# Editing a nanobody against a Bradyrhizobium response regulator domain

Let's begin with a phenylalanine. It sits on a helix of our target, a response regulatory domain-containing protein from Bradyrhizobium, and offers its aromatic ring to the nanobody we are going to edit. The target sequence may be just one domain of that protein. Every structure here is predicted, and every change in binding is a computer model's judgment of a predicted interface, not a measurement.

Here is the target: MRNELLVIEDADVHLSILRKIAAQAGFNTTGVTSVDAAYDVLQNRHFDCVTLDLSLGERSGTEVLDRLALLKFRGPVLIISASEEDALSASVRIGNFLDLNVYPPFAKPIDLTLLRQTLKQIAQGTDRQRLVRAAGW

And here is the starting nanobody: QVQLVESGGGLVQSGDSLRLSCTASGRTFRIILMGWYRQAPGKRRELVADIFTTGITNYADSVKGRFTISRDNTKDTVYLQMNSLKPEDTAVYYCNAQTLGPPGSYWGKGTQVTVSS

Predicted complex (target, then binder):
């Protein structure tokens, strides 16, 4: 697998489920459970896509959005939250304000079929983008 | 570290206006979005309006055309002008600020707005 997914989620059970769904969509998954761990891996490794749970204990997922923007991350960002629709909308608007590629968010409980389909489309699009860049287009 | 202080709430008659203000103090992190949420008894908290530092605004459908949000970036203050108030606008109004540093989100203690018919 050549597509790399970063999963930022503090619940081990949710992380295990996301790993399985991502593998079915053609992603190799790295899971982290904290904002600080996310900072470390984002500095040191390449990722094609990020899934971000907004609730990371006492820390907010907006810190991760800021870091992604500082690193000029251009891949898809999938926001996952138990939050109400209005709070999900605010997080998407913040991501767009930061020039991130924020996808329509996933409310918990996550529709796993939709998530798998979304990740498959991302993997296919990422492969096409790599082919275009390699061809000089 | 950021504290939000709301003011301007009160008891008014239907059709009246109120202006809420919210000032952020102790700021050590960049605030990128400020706004107002409200919660009526027995209901969930809902967005009323918010505004980015750039001036981009967003409103709940129920308040469009009646409420106007604005901000003074030099004072870290956001205002909510509430015109043509209705009894269904009765709620505790909470200021919210989103920052790009820990903890990412701050809430005020709320200010009561009561609109009698």
């Amino acid at each position: 697998m050549r597509n790399e997914l970063l999963v930022i989620e503090d619940a081990d059970v949710h992380l295990s489920i996301l790993r399985k769904i991502a593998a079915q969509a053609g992603f190799n998954t790295t899971g982290v459970t904290s904002v600080d761990a996310a900072y470390d891996v984002l500095q040191n490794r390449h990722f094609d896509c990020v899934t971000l749970d907004l609730s990371l204990g006492e820390r907010s997922g907006t810190e991760v959005l800021d870091r992604l923007a500082l690193l000029k991350f251009r891949g898809p960002v999938l926001i996952i939250s138990a939050s109400e629709e209005d709070a999900l909308s605010a997080s998407v608007r913040i991501g767009n304000f930061l020039d991130l590629n924020v996808y329509p968010p996933f409310a918990k409980p996550i529709d796993l079929t939709l998530l798998r389909q979304t990740l498959k489309q991302i993997a296919q699009g990422t492969d096409r983008q790599r082919l275009v860049r390699a061809a000089g287009w | 570290q950021v504290q939000l202080v709301e003011s301007g709430g009160g008891l008014v008659q239907s059709g009246d206006s109120l202006r809420l203000s919210c000032t952020a103090s102790g700021r050590t992190f960049r605030i990128i979005l400020m706004g107002w949420y409200r919660q009526a008894p027995g209901k969930r908290r809902e967005l009323v309006a918010d505004i980015f530092t750039t001036g981009i605004t967003n409103y709940a459908d129920s308040v469009k055309g009646r409420f106007t949000i604005s901000r003074d970036n030099t004072k870290d203050t956001v205002y909510l002008q509430m015109n043509s108030l209705k009894p269904e606008d009765t709620a505790v109004y909470y200021c919210n600020a989103q920052t790009l540093g820990p903890p990412g989100s701050y809430w005020g203690k709320g200010t009561q707005v009561t609109v009698s018919s």

Numbering runs sequentially along each chain, with no antibody scheme. Our phenylalanine is target Phe97, and Ile94 and Arg93 share its helix. The binder meets this patch mainly with CDR1 and CDR2, while CDR3 also reaches target Glu63 and Asp66. Each variant is built on and compared with the reference, meaning the best design so far.

1. We start by changing binder Thr54 to Asn, in CDR2, where the threonine rests against target Phe97. Predicted binding is essentially unchanged, and the starting design remains the reference. Asparagine lies against the same ring, so either small polar side chain seems to serve.

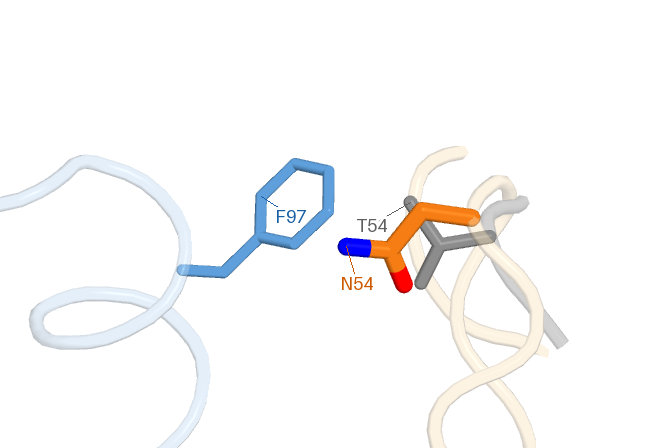
Thr54 to Asn beside target Phe97, with the old side chain gray, the new one orange and target residues blue. Here and below, any dashes link polar atoms that lie close in one sampled model; the text goes by what most predictions agree on, which may be fewer bonds.

2. Now take Ile32 to Val in CDR1. The isoleucine nestles against target Ile94 and Phe97. This edit is predicted to diminish binding, and we drop it. The model can no longer place the binder with confidence. Valine is just one carbon smaller, which suggests that isoleucine's extra reach helps cover this hydrophobic patch.

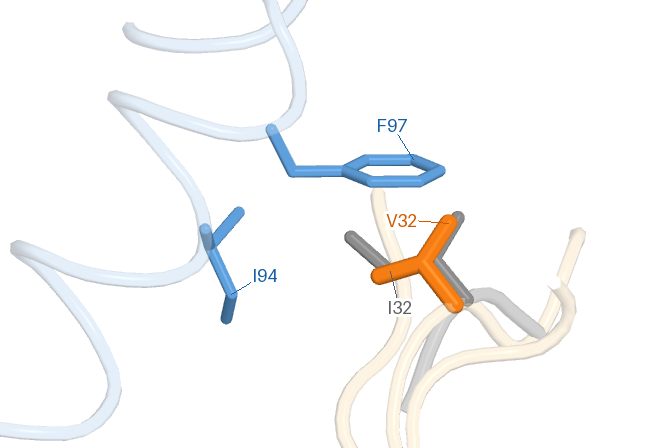
Ile32 to Val, with target Ile94 and Phe97.

3. This variant combines Asp50 to Pro in CDR2 with Gly104 to Leu in CDR3. The aspartate forms a salt bridge with target Arg93, while the glycine only grazes target Ser60 and Thr62. The pair is predicted to destabilize the complex greatly, so the reference stands. No reliable pose emerges. Proline gives up the charge pairing and may distort the strand, and leucine may crowd the loop, but we cannot separate those effects.

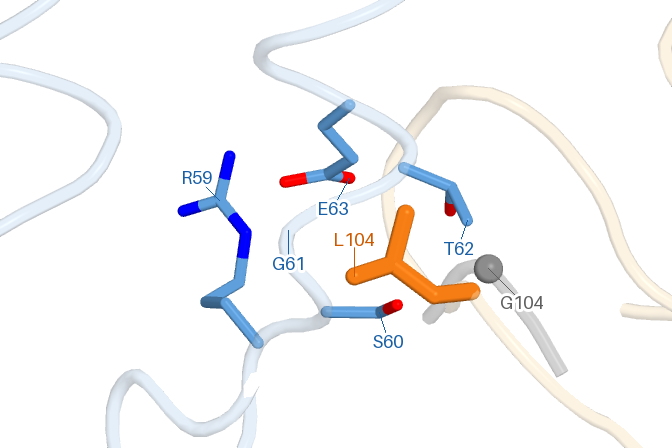
Gly104 to Leu, with the variant laid onto the earlier pose beside target residues Arg59 through Glu63.

4. Staying in CDR2, we change Thr54 to Lys and Asn58 to Ile. These residues lean on target Phe97 and Arg93, respectively. Together the edits are predicted to diminish binding sharply, and neither is kept. The binder's placement becomes uncertain. Perhaps a long cation sits poorly near an arginine-bearing helix, or isoleucine is a poor neighbor for the arginine itself.

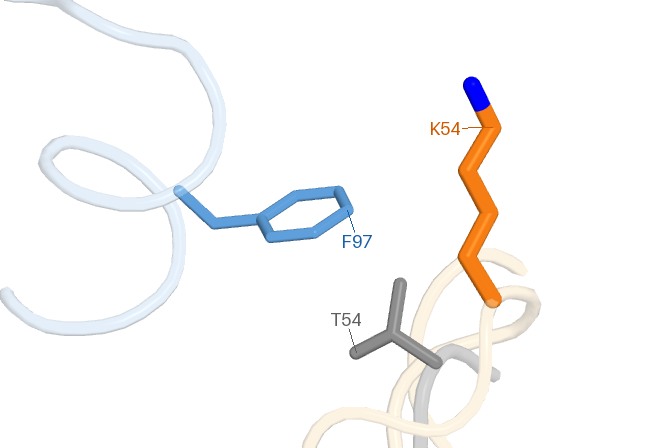
Thr54 to Lys, next to target Phe97.

5. Next comes Thr54 to Asn again, with Gln98 to Tyr in CDR3. The threonine touches target Phe97, and the glutamine touches target Ile94. This variant is predicted to stabilize the complex and becomes the reference. Asn54 stays on Phe97, while Tyr98 covers target Ala90 as well as Ile94. Since Asn54 alone made little difference, the tyrosine probably supplies the gain, by laying a broad ring over nonpolar helix surface.

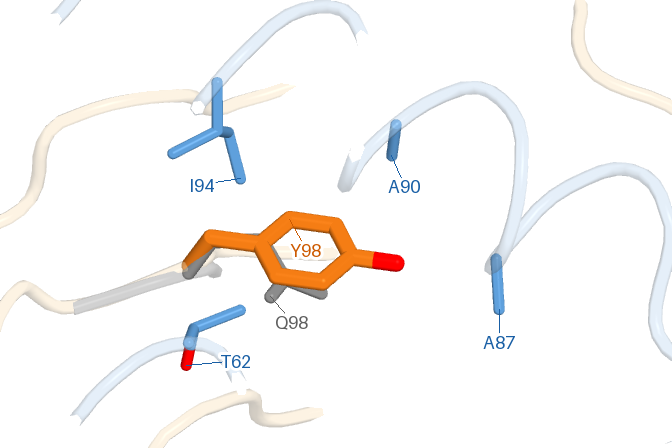
Gln98 to Tyr among target Thr62, Ala87, Ala90 and Ile94.

6. From there we try Asp50 to Phe and Tyr98 to Glu. The aspartate pairs with target Arg93, and the tyrosine lies over target Ala90 and Ile94. The variant is predicted to destabilize the complex severely, and we set it aside. There is no trustworthy pose to inspect. Either edit could be responsible, since one removes a salt bridge and the other puts a charge against a nonpolar surface.

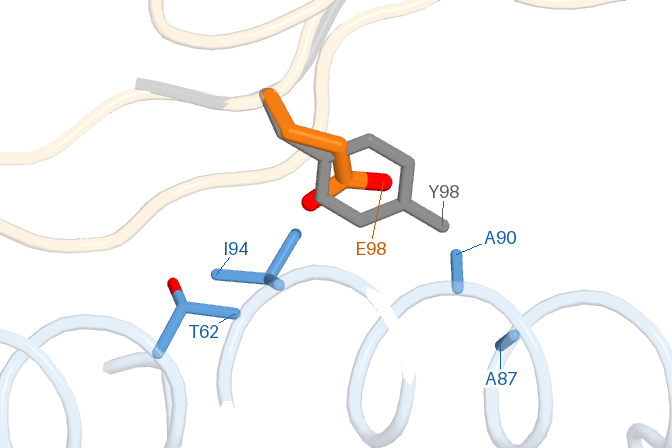
Tyr98 to Glu, with the variant laid onto the earlier pose near target Thr62, Ala87, Ala90 and Ile94.

7. Consider two CDR2 neighbors, Phe52 to Glu and Thr53 to Glu. The phenylalanine spans target Arg93, Ile94 and Phe97, whereas the threonine just brushes Phe97. These edits are predicted to diminish binding heavily and are discarded. The model finds no convincing arrangement. An acid near Arg93 might sound attractive, but any such benefit is probably outweighed by losing the ring and bringing charges up to hydrophobic residues.

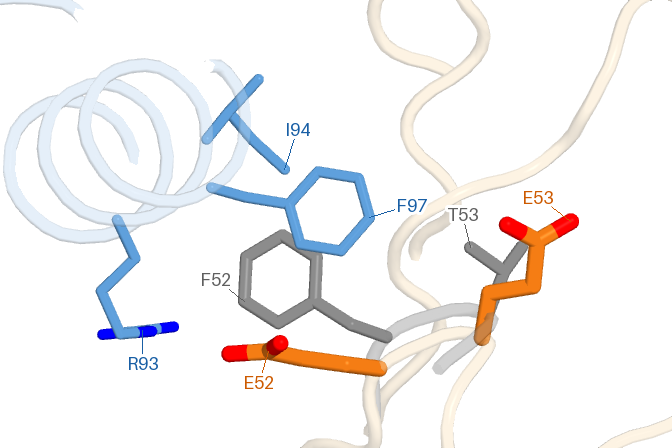
Phe52 to Glu and Thr53 to Glu, facing target Arg93, Ile94 and Phe97.

8. Here the edits are Leu33 to Val in CDR1 and Asn54 to Lys in CDR2. The leucine contacts target Ile94, and the asparagine contacts target Phe97. A large loss of binding is predicted, so the reference holds. The pose is uncertain, and valine may fall short of Ile94. Lysine at 54 has now appeared in two strongly disfavored variants, which makes it suspect, though it had a partner both times.

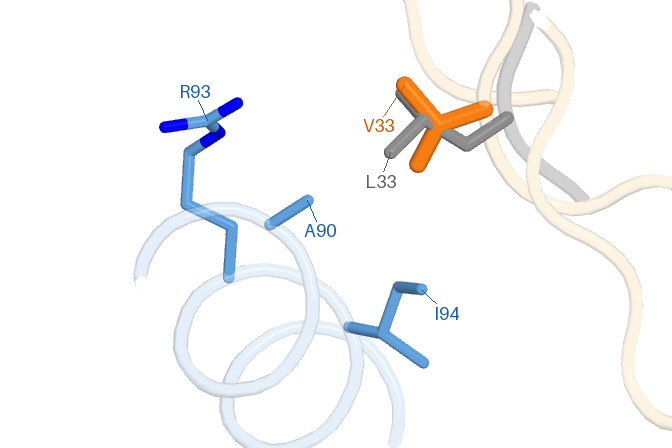
Leu33 to Val, with target Ala90, Arg93 and Ile94.

9. We turn to Ile32 to Phe in CDR1, together with Pro103 to Thr in CDR3. In the current reference, the isoleucine sits against target Phe97 and Leu98, and the proline skims target Ser60. The combination is predicted to destabilize the complex greatly and is not retained. The model cannot settle on a pose. The ring may be too bulky for a space that suits isoleucine, although the loop edit could contribute too.

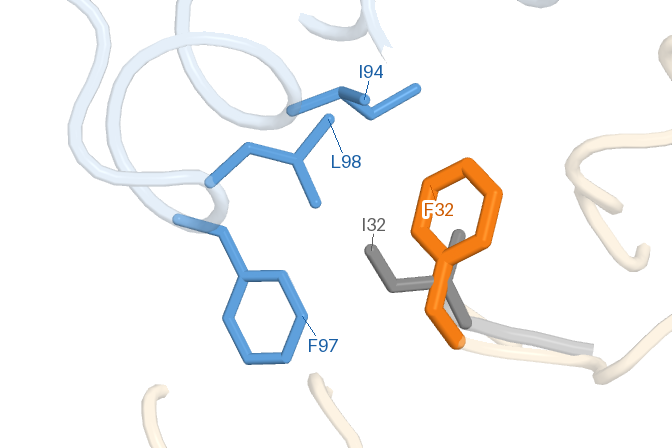
Ile32 to Phe beside target Ile94, Phe97 and Leu98.

10. Both of these edits lie in CDR3: Thr99 to Ser and Ser105 to Gln. The threonine makes only glancing contact with target Thr62, and the serine has no consistent partner. The pair is predicted to boost binding, and both edits enter the reference. The new side chains engage the target no more than the old ones did, but contact with target Glu63 passes from binder Pro102 to Pro103. The loop may have resettled, though the contacts do not really explain the gain.

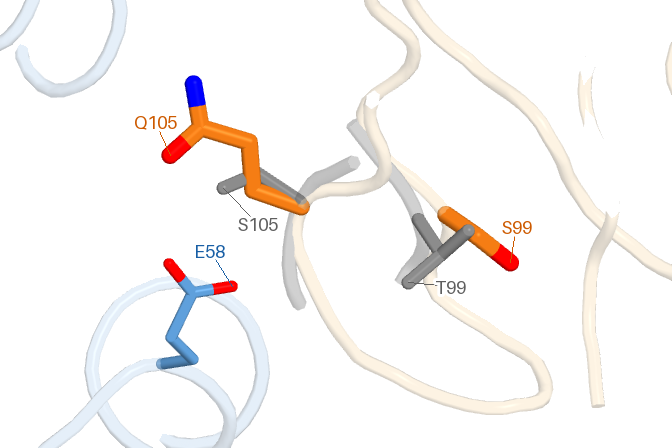
Thr99 to Ser and Ser105 to Gln, with target Glu58.

11. Also in CDR3, we change Leu100 to Tyr and Gln105 to Asn. The leucine lies against target Asp66 and Leu98, while the glutamine makes no lasting contact. This variant is predicted to diminish binding, and we leave it behind. The binder adopts a different pose. Tyr100 now meets target Pro104, Pro105 and Leu114 and hydrogen-bonds to the Pro105 backbone. Asn105 hydrogen-bonds to target Asn96 and the backbone of target Val102. Tyrosine may not fit leucine's old place, and the new bonds apparently do not make up for the move.

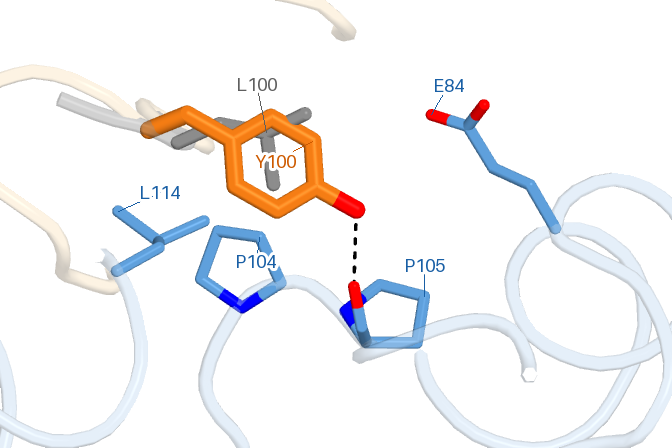
Leu100 to Tyr, with the old binder laid onto the new pose near target Glu84, Pro104, Pro105 and Leu114.

12. Now take Pro103 to Arg alone, at a CDR3 position that rests on target Glu63. The edit is predicted to stabilize the complex, giving us a new reference. You might expect a salt bridge, but the arginine merely brushes target Ser60. Instead, binder Pro102 returns to Glu63 and forms a backbone-to-backbone hydrogen bond with Ser60, while binder Ser99 gains a hydrogen bond to target Thr62 involving the backbone. Removing proline's constraint plausibly lets the loop seat better.

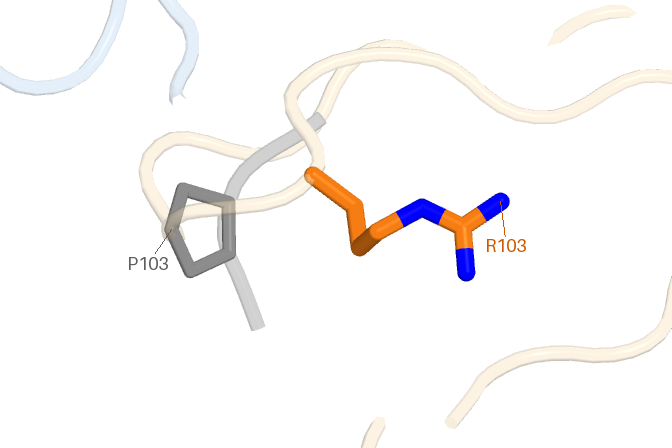
Pro103 to Arg, with the old binder laid onto the new pose and no target residue near enough to draw.

13. This variant trades two side chains: Ile32 to Phe and Phe52 to Ile. Both touch target Ile94 and Phe97, and Phe52 also reaches target Arg93. The exchange is predicted to diminish binding drastically, so we keep the reference. No dependable pose is found. The overall composition is identical, which suggests that the patch needs the right shape at each position as well as hydrophobicity.

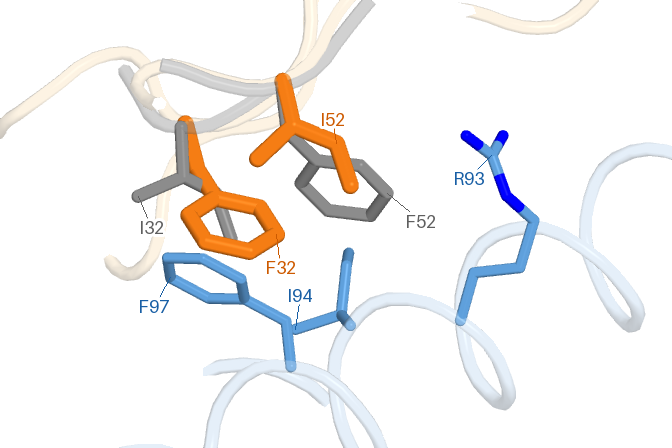
Ile32 to Phe and Phe52 to Ile, with target Arg93, Ile94 and Phe97.

14. In CDR2 we try Asn54 to Ile and Asn58 to Glu, where the asparagines meet target Phe97 and Arg93, respectively. The variant is predicted to destabilize the complex substantially and is dropped. Ile54 still touches Phe97, and Glu58 touches Arg93 without forming a salt bridge. These contacts leave the loss unexplained, and we cannot assign it to either edit.

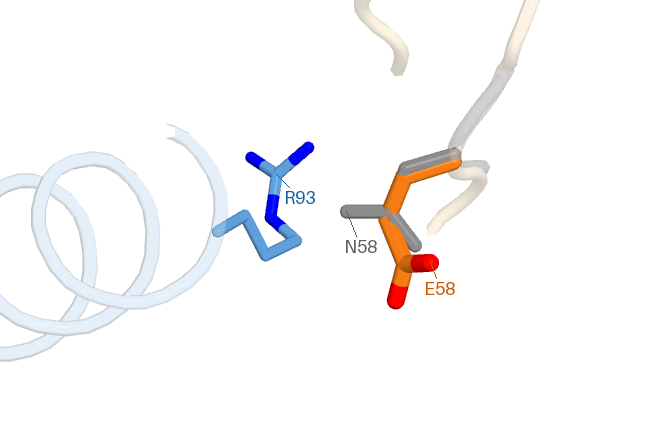
Asn58 to Glu beside target Arg93.

15. We change Leu100 to Lys in CDR3, where the leucine contacts target Asp66 and Leu98. This edit is predicted to diminish binding steeply, and the reference stays. Lysine does form a salt bridge with Asp66, but the Leu98 contact disappears. So do the reference's salt bridge from binder Arg30 to Asp66 and the hydrogen bonds from Ser99 to Thr62 and Pro102 to Ser60. The lysine probably competes for an acid that already has a partner and unseats the loop.

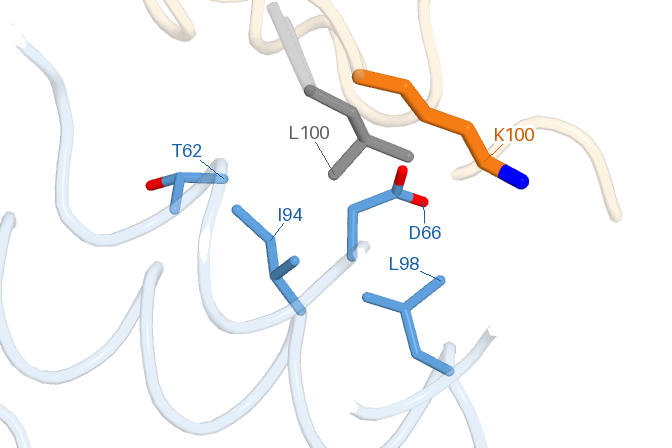
Leu100 to Lys among target Thr62, Asp66, Ile94 and Leu98.

The best design is therefore variant 12, which carries Thr54 to Asn, Gln98 to Tyr, Thr99 to Ser, Pro103 to Arg and Ser105 to Gln. It is predicted to bind far better than the start, and its interface is modelled with confidence.

Here is its sequence: QVQLVESGGGLVQSGDSLRLSCTASGRTFRIILMGWYRQAPGKRRELVADIFTNGITNYADSVKGRFTISRDNTKDTVYLQMNSLKPEDTAVYYCNAYSLGPRGQYWGKGTQVTVSS

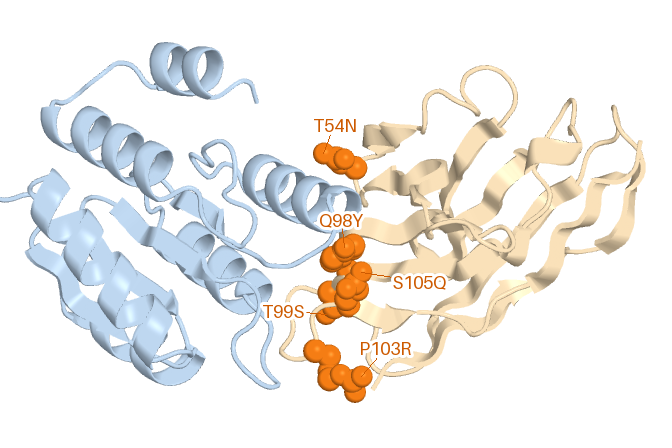
The final complex, with the target pale blue, the binder pale orange and the side chains that differ from the start as orange spheres.

So what does this target want? The predictions favor close hydrophobic cover of target Ala90, Ile94, Phe97 and Leu98. The binder provides it with isoleucine at 32, leucine at 33 and 100, and aromatic rings at 52 and 98. Around that core, they favor keeping binder Asp50 and Asn58 against target Arg93, binder Arg30 paired with target Asp66, and a small polar residue at 54. Framework Leu47 holds its contact with target Asp86 from start to finish, though no edit tests it. CDR3 fares best when it can hydrogen-bond to target Ser60 and Thr62, as it does with arginine replacing proline at 103.

The clearest things to avoid are shortening Ile32 and putting lysine at 100. Paired edits also argue, less directly, against a ring at 32, acids at 52 or 98, lysine at 54 and the loss of Asp50. Above all, the predictions favor a snug fit and a well-seated loop over a new salt bridge that displaces existing contacts.